Binder edits at a helical site on bacterioferritin

A phenylalanine on a target helix marked the heart of this site, with nonpolar side chains and an asparagine nearby and charged residues along the margins. The target was bacterioferritin, an iron-storage protein of bacteria.

Target sequence: MRGDPKVIEILNDVLTAELTAINQYFIHAKMCENWGYRRLADHVRHESIDEMKHADQVIDRILFLEGVPNMQRLNPVRVGETVPEQFESDLQLEYTAIARLNDGIASCVTAGDNATRHLLEEILVSEEEHADWLETQIGLIGQLGEAGYLAQQLYD

Starting sequence of the 69-residue minibinder: GPKTLDEYLERAVERLGREIPSPRIYQVYVQILLDNYKLLKENFGEEEEEENIAALSSFVDEWIEHYRR

In silico complex, binder last:
Amino acid sequence: MRGDPKVIEILNDVLTAELTAINQYFIHAKMCENWGYRRLADHVRHESIDEMKHADQVIDRILFLEGVPNMQRLNPVRVGETVPEQFESDLQLEYTAIARLNDGIASCVTAGDNATRHLLEEILVSEEEHADWLETQIGLIGQLGEAGYLAQQLYD
Amino acid sequence: GPKTLDEYLERAVERLGREIPSPRIYQVYVQILLDNYKLLKENFGEEEEEENIAALSSFVDEWIEHYRR
């Protein structure tokens, strides 16, 4: 099926964001594991895997619409040097993704592409859940202090 | 087994080729693998090679498991 060029462009912008998140969450999970925060590392690793699942779905949709997926383009990967810096960096990535997805959904409505709209809405829910988790962690750091928060992250 | 990320990378690409018969999905997973490899080289030294191999291997295992479903 030949897709709307605007929808394919949106899907490729989403794909770039997903690939960026895969890499950023991968390295943050590895850093947390290296520091001994195994519980935190396991969660962030699963977040990276979730972004990979989103990327697979987006690629499949681009191909279905007879578009060409751009698999080598990335936005900047912003590696945090501490857990709070990592959370802030990841949260900014999620906020940018949420804004892009909402704009993309509106464009899908205009184009009459409800199947792409549905895909982007499902991804949006997942990104909002991740942003909520990050906000909660940042709040817990504020309540417990960084050392107190991280002490709870040493064990699964 | 591999002693460096470079050695592991070669084996992982070969393993993905065996486990992922779809050429398109194979290309996606190889690209992600190369991006993760680059990030590890940029952020860690040689003393972390064993831990970096273990971490990357853990992700590759999850990717293959996801594909099989």
């Amino acid at each position: 099926m030949r897709g709307d060029p605007k929808v394919i462009e949106i899907l490729n912008d989403v794909l770039t964001a997903e690939l960026t998140a895969i890499n950023q969450y991968f390295i943050h999970a590895k850093m947390c594991e290296n520091w001994g925060y195994r519980r935190l590392a396991d969660h962030v690793r699963h977040e990276s895997i979730d972004e990979m699942k989103h990327a697979d779905q987006v690629i499949d949709r681009i191909l279905f619409l007879e578009g060409v997926p751009n698999m080598q383009r990335l936005n900047p990967v912003r590696v945090g040097e501490t857990v709070p810096e990592q959370f802030e960096s990841d949260l900014q990535l999620e906020y940018t993704a949420i804004a892009r997805l909402n704009d993309g959904i509106a464009s899908c409505v205009t184009a009459g592409d409800n199947a792409t709209r549905h895909l982007l809405e499902e991804i949006l829910v997942s990104e909002e859940e991740h942003a909520d988790w990050l906000e909660t962690q940042i709040g817990l750091i504020g309540q417990l202090g960084e050392a107190g928060y991280l002490a709870q992250q040493l064990y699964d | 087994g591999p002693k460096t990320l470079d050695e592991y990378l070669e084996r992982a690409v070969e393993r993905l080729g065996r486990e992922i018969p779809s050429p398109r999905i194979y290309q996606v997973y190889v690209q992600i693998l190369l991006d993760n490899y680059k990030l590890l080289k940029e952020n860690f030294g040689e003393e972390e090679e064993e831990e970096n191999i273990a971490a990357l291997s853990s992700f590759v295992d999850e990717w293959i498991e996801h594909y099989r479903r």

All structures and outcomes here came from computer prediction, and none was measured in an experiment.

The starting binder used its second and third helices and the loop between them. Its Asn36, Leu40, Leu56 and Phe59 surrounded that phenylalanine, target Phe26, while its Tyr29, Ile32 and Trp63 gathered around target Met52. Each trial made one edit to the template, meaning the best design up to that point.

Trial 1 changed binder Val28 to Leu, and predicted affinity increased. On the second helix, valine had rested against target Ile59 and Met71. Leucine kept those partners and also reached target Ala55 and Asp56, while binder Phe44 picked up target Asn34. The longer side chain probably filled this largely nonpolar patch more completely, and Leu28 entered the template.

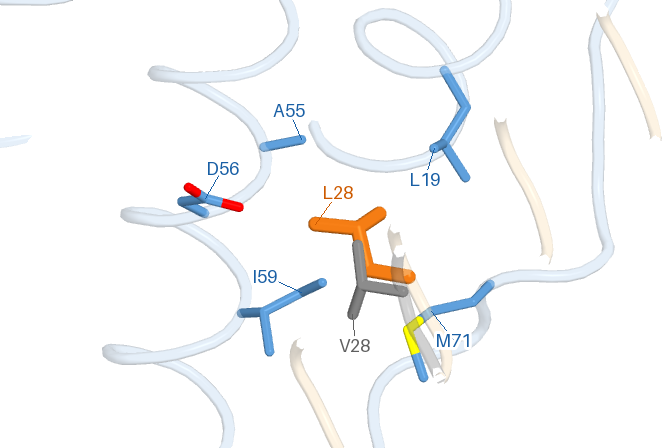
Binder Val28 to Leu beside target Leu19, Ala55, Asp56, Ile59 and Met71, with the old side chain gray, the new one orange and target residues blue. Only one of the repeated predictions is pictured each time, with dashes for its possible hydrogen bonds; the text counts only contacts that most of the models share.

In trial 2, binder Tyr29 to Arg left the ranking about the same. The second-helix tyrosine had lain against target Met52 and hydrogen-bonded to target Asp56. Arginine stayed on Met52 and formed a salt bridge with Asp56. Elsewhere, hydrogen bonding disappeared between binder Asp35 and target Asn23 and between binder Ser58 and target Arg45, which may have offset the new charge pair. The template kept Tyr29.

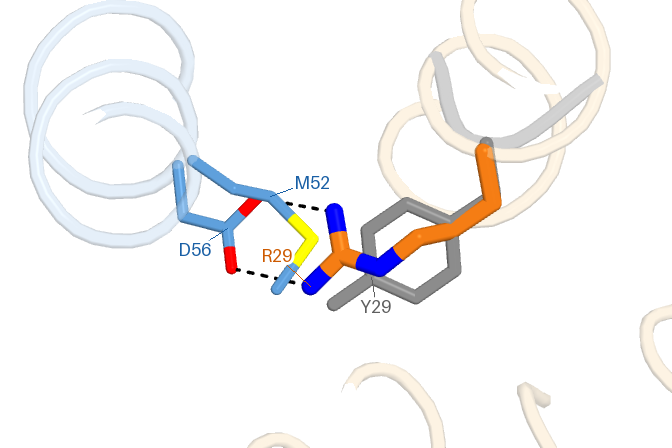
Binder Tyr29 to Arg, shown with target Met52 and Asp56.

Trial 3, binder Asn36 to Gly, ranked worse. Asparagine had extended from the second helix onto target Phe26, whereas glycine only grazed that ring and target Asn23. Neighboring binder Asp35 also lost its hydrogen bond to Asn23. Removing the side chain likely left a gap, and glycine may have loosened the helix as well. The edit was dropped.

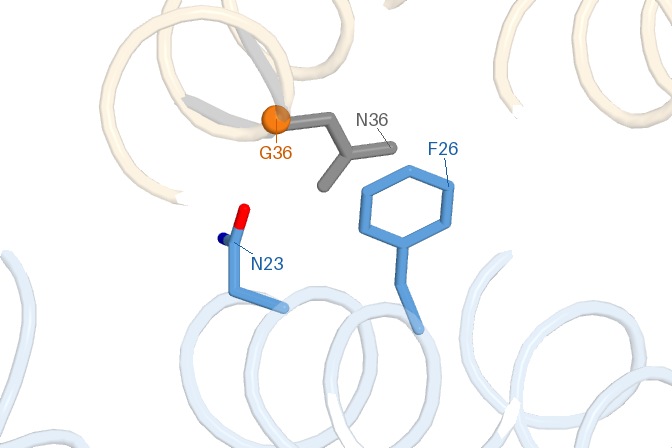
Binder Asn36 to Gly, near target Asn23 and Phe26.

For binder His66 to Phe in trial 4, the predicted effect was negative. This third-helix histidine had touched target Met52 and Lys53 and hydrogen-bonded to target Asp56. Phenylalanine lay against Lys53 and Asp56 but offered neither a polar partner. A purely nonpolar ring was probably a poor match for such charged surroundings, and the template went unchanged.

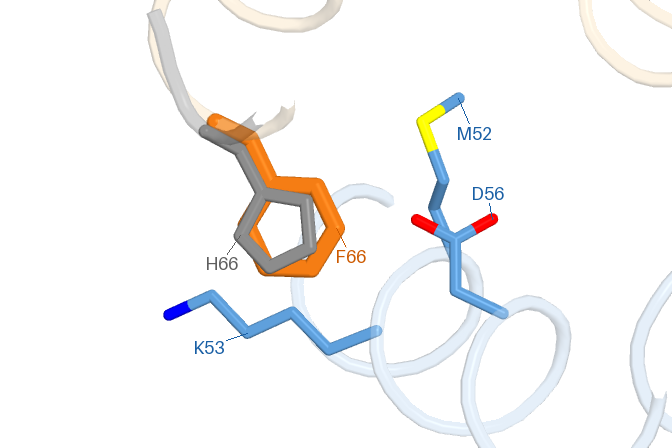
Binder His66 to Phe, alongside target Met52, Lys53 and Asp56.

Trial 5 changed binder Asn36 to Ser, and predicted affinity decreased. Serine still touched target Phe26 and added hydrogen bonding to target Asn23, but binder Asp35 lost its hold on Asn23, and binder Phe59 parted from target Ile49. The new bonding seemed to come at a neighbor's expense, and the smaller side chain may have filled the space less well. Asn36 stayed.

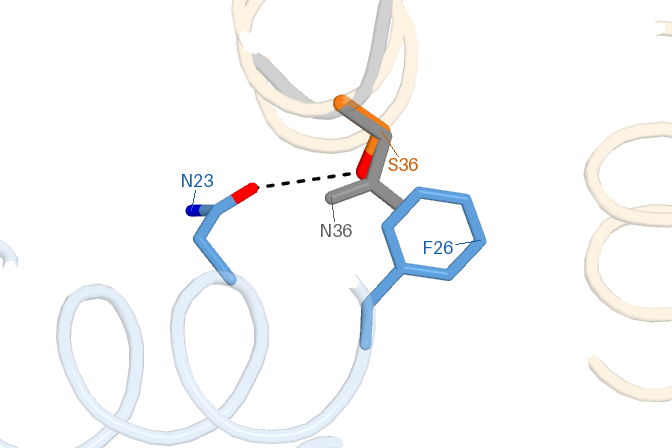
Binder Asn36 to Ser, with target Asn23 and Phe26 in view.

Binder Phe44 to Glu, in trial 6, ranked far worse. From the loop, phenylalanine had nestled against target Lys30, Met31 and Asn34. With glutamate, the binder could not be placed reliably on the target, so no new contacts could be read. Plausibly, a charged group could not replace a ring covering methionine and the hydrocarbon stem of lysine. Phe44 was retained.

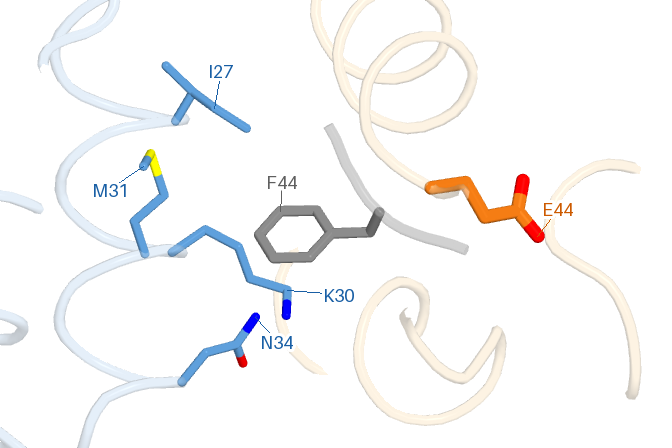
Binder Phe44 to Glu, next to target Ile27, Lys30, Met31 and Asn34.

Trial 7 changed binder Asp35 to Asn, with a positive predicted effect. At this second-helix position, both residues touched target Asn23 and hydrogen-bonded to it, but after the edit binder Asn36 bonded to it too. An amide can donate as well as accept hydrogen bonds, and shedding the negative charge without losing reach may have suited this neutral polar spot. Asn35 was carried forward.

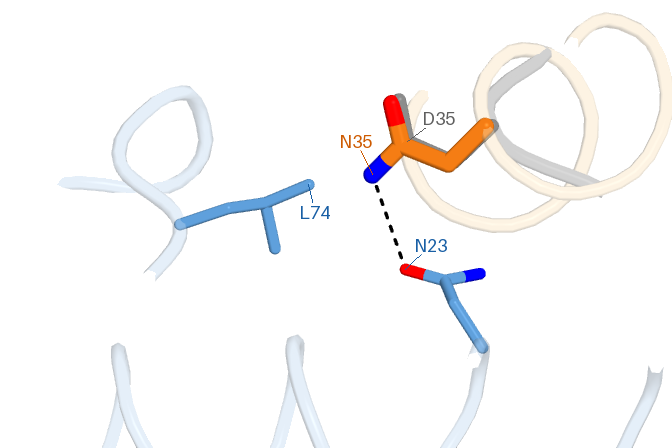
Binder Asp35 to Asn, shown with target Asn23 and Leu74.

Trial 8 applied binder Asn36 to Gly to the updated template, and the design ranked worse. Asparagine now had a hydrogen bond to target Asn23 to lose as well as its contact with target Phe26, and glycine scarcely reached either. Binder Leu40 gained target Lys30, while binder Asn43 left target Ile27. The result again suggested that this space needed filling, and Asn36 remained.

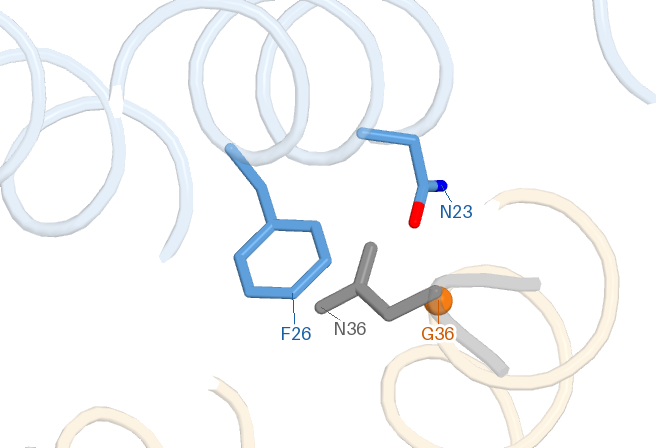
Binder Asn36 to Gly in the updated template, beside target Asn23 and Phe26.

With binder Tyr29 to Gly in trial 9, predicted affinity decreased sharply. Glycine made no lasting contact, giving up both the cover over target Met52 and the hydrogen bond to target Asp56. Binder Phe59 also traded target Arg45 and Ser48 for Met52. Since arginine had been tolerated, the position seemed to need a long side chain with a polar tip more than a ring as such. The edit was discarded.

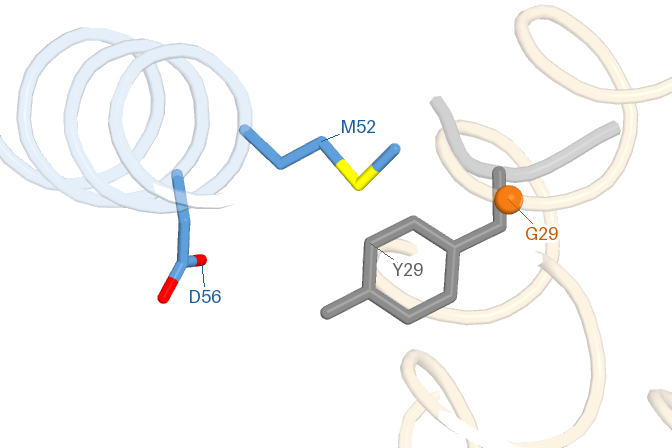
Binder Tyr29 to Gly, near target Met52 and Asp56.

Trial 10, binder Glu62 to Phe, had a strongly negative predicted effect. Both side chains reached from the third helix to target Arg45 and Ile49, but only glutamate formed a salt bridge with the arginine. Farther away, binder Asn35 and Asn36 lost their hydrogen bonds to target Asn23. Nonpolar bulk apparently could not make up for these polar interactions, so Glu62 stayed.

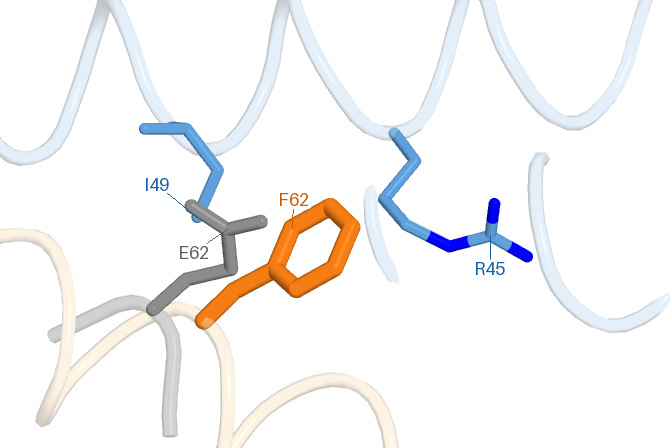
Binder Glu62 to Phe, alongside target Arg45 and Ile49.

In trial 11, binder Asn35 to Lys left predicted affinity essentially unchanged. Lysine gave up the hydrogen bond to target Asn23 but still leaned on that residue and stretched to target Leu74. The added contact from its long chain may have balanced the missing bond. The template kept Asn35.

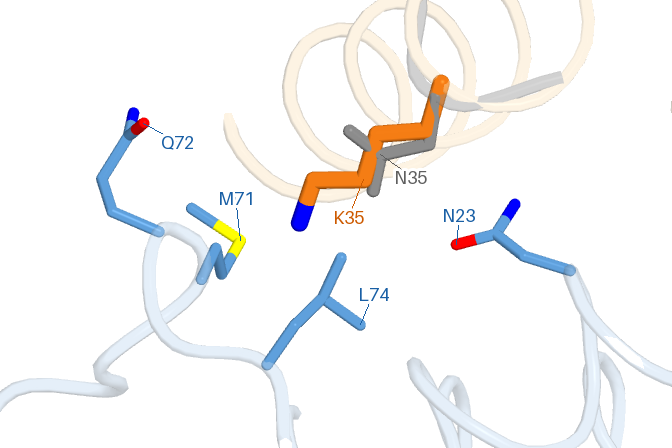
Binder Asn35 to Lys, among target Asn23, Met71, Gln72 and Leu74.

Trial 12 changed binder Glu50 to Ala and ranked better. Neither residue at this third-helix position had a persistent contact with the target, so the contacts did not explain the gain. Alanine favors helices, and removing a charge from a glutamate-rich stretch might have eased repulsion within the binder, but this was conjecture. Ala50 joined the template.

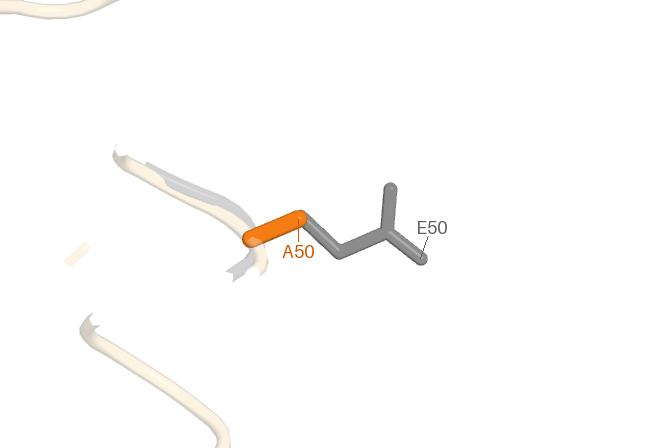
Binder Glu50 to Ala, with no target residue near enough to be drawn.

Binder Asn35 to Ser, in trial 13, was expected to reduce affinity greatly. Serine lost the hydrogen bond to target Asn23 and only brushed that residue and target Leu74. Along the same helix, binder Arg24, Ile25 and Ile32 parted from target Met71, Asp56 and Leu19, respectively. Because lysine had managed without the bond, short reach was the likelier problem. The edit was set aside.

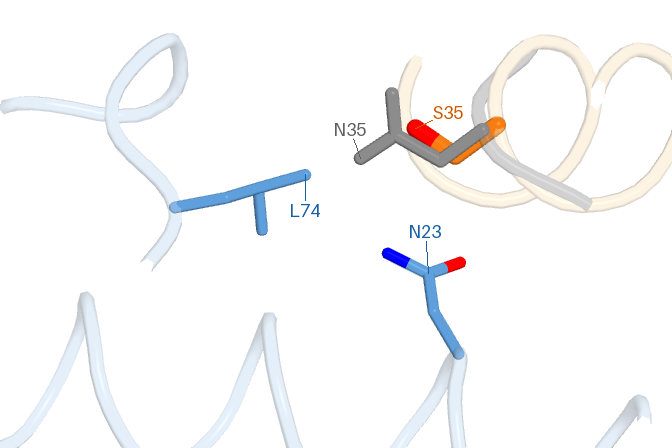
Binder Asn35 to Ser, next to target Asn23 and Leu74.

Trial 14 changed binder Glu62 to Lys, and the design ranked far worse. Lysine still touched target Ile49, but both the salt bridge and the packing with target Arg45 vanished, along with some second-helix contacts. The reversal probably set like charges against each other. Together with the phenylalanine result, it argued for an acidic residue here, and Glu62 was kept.

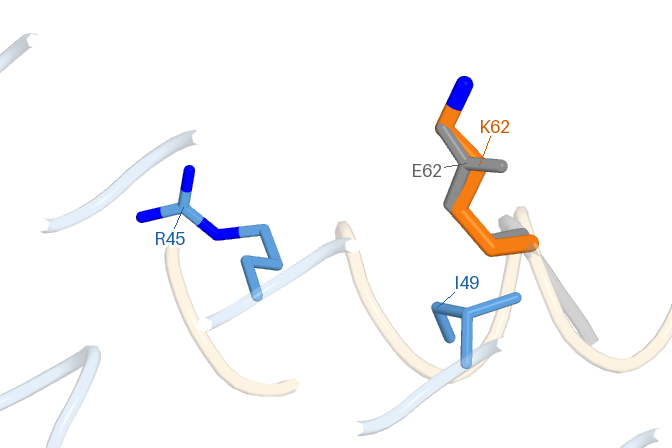
Binder Glu62 to Lys, shown with target Arg45 and Ile49.

For binder Ile32 to Phe in trial 15, predicted affinity decreased steeply. Isoleucine had sat against target Leu19 and Ile22 from the middle of the second helix. The variant yielded no trustworthy arrangement of the complex, leaving the cause uncertain, though the larger, rigid ring may have crowded a snug space. Ile32 remained in the template.

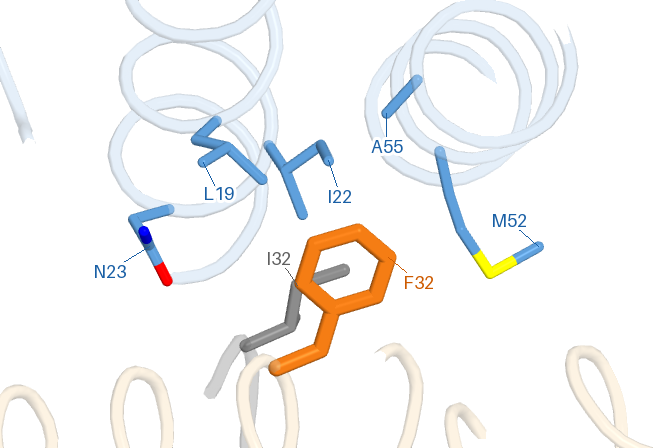
Binder Ile32 to Phe, among target Leu19, Ile22, Asn23, Met52 and Ala55.

Trial 16, binder His66 to Glu, was expected to enhance affinity. Glutamate gave up histidine's contact with target Met52 and hydrogen bond to target Asp56, but formed a salt bridge with target Lys53 and touched target Ile49. Among other shifts, binder Arg24 gained a salt bridge to Asp56, and binder Ile32 reached Met52. Better charge pairing probably accounted for the gain, which would also fit the poorer showing of phenylalanine here. Glu66 was adopted.

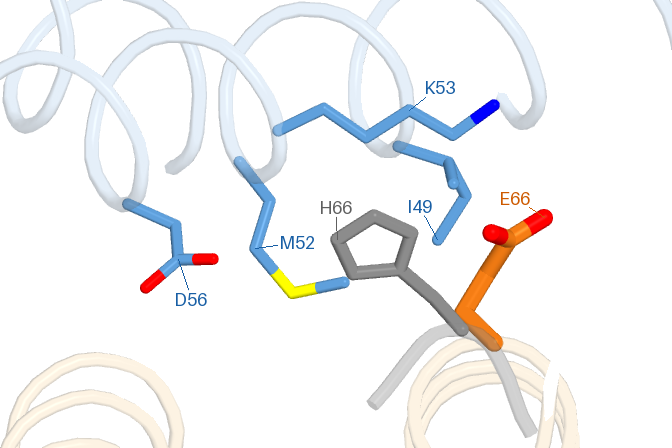
Binder His66 to Glu, beside target Ile49, Met52, Lys53 and Asp56.

The best design overall combined Val28 to Leu, Asp35 to Asn, Glu50 to Ala and His66 to Glu. It ranked far better than the starting binder, and its interface was predicted with confidence.

Final sequence: GPKTLDEYLERAVERLGREIPSPRIYQLYVQILLNNYKLLKENFGEEEEAENIAALSSFVDEWIEEYRR

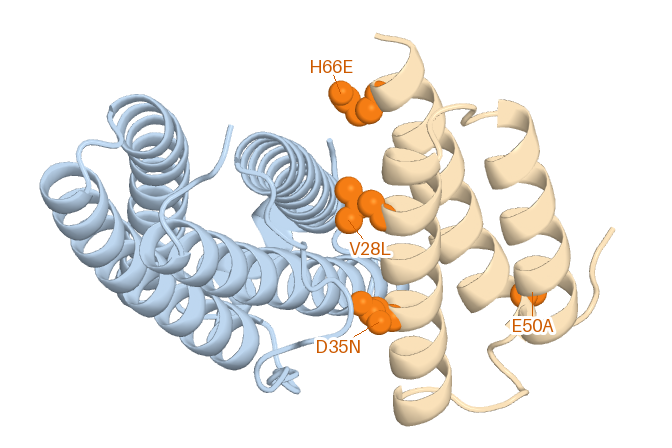
The whole final complex, with the target pale blue, the binder pale orange and the side chains that differ from the start as orange spheres.

Against this target, the predictions favored a closely fitted nonpolar center: leucine at binder position 28 against target Ile59 and Met71, isoleucine at 32 against target Ile22 and Met52, and phenylalanine at 44 against target Ile27 and Lys30. Binder Leu40, Leu56 and Phe59 on target Phe26, and binder Trp63 on target Met52, completed that surface, although no trial tested them.

Beside this center, the predictions favored polar side chains with enough reach. Tyrosine or arginine served at binder position 29, asparagine or lysine at 35, and asparagine at 36. Asn35 showed no steady target contact in the final model, so its exact role remained uncertain. At the margin, glutamate was preferred at binder position 66, opposite target Lys53, and at 62, where it paired with target Arg45 in earlier templates and hydrogen-bonded to target His46 in the final one. Away from the interface, alanine was preferred to glutamate at 50.

The binder choices to avoid, by the same predictions, were glycine at 29 or 36, serine at 35 or 36, phenylalanine at 32, 62 or 66, an acid at 35 or 44, and a positive charge at 62.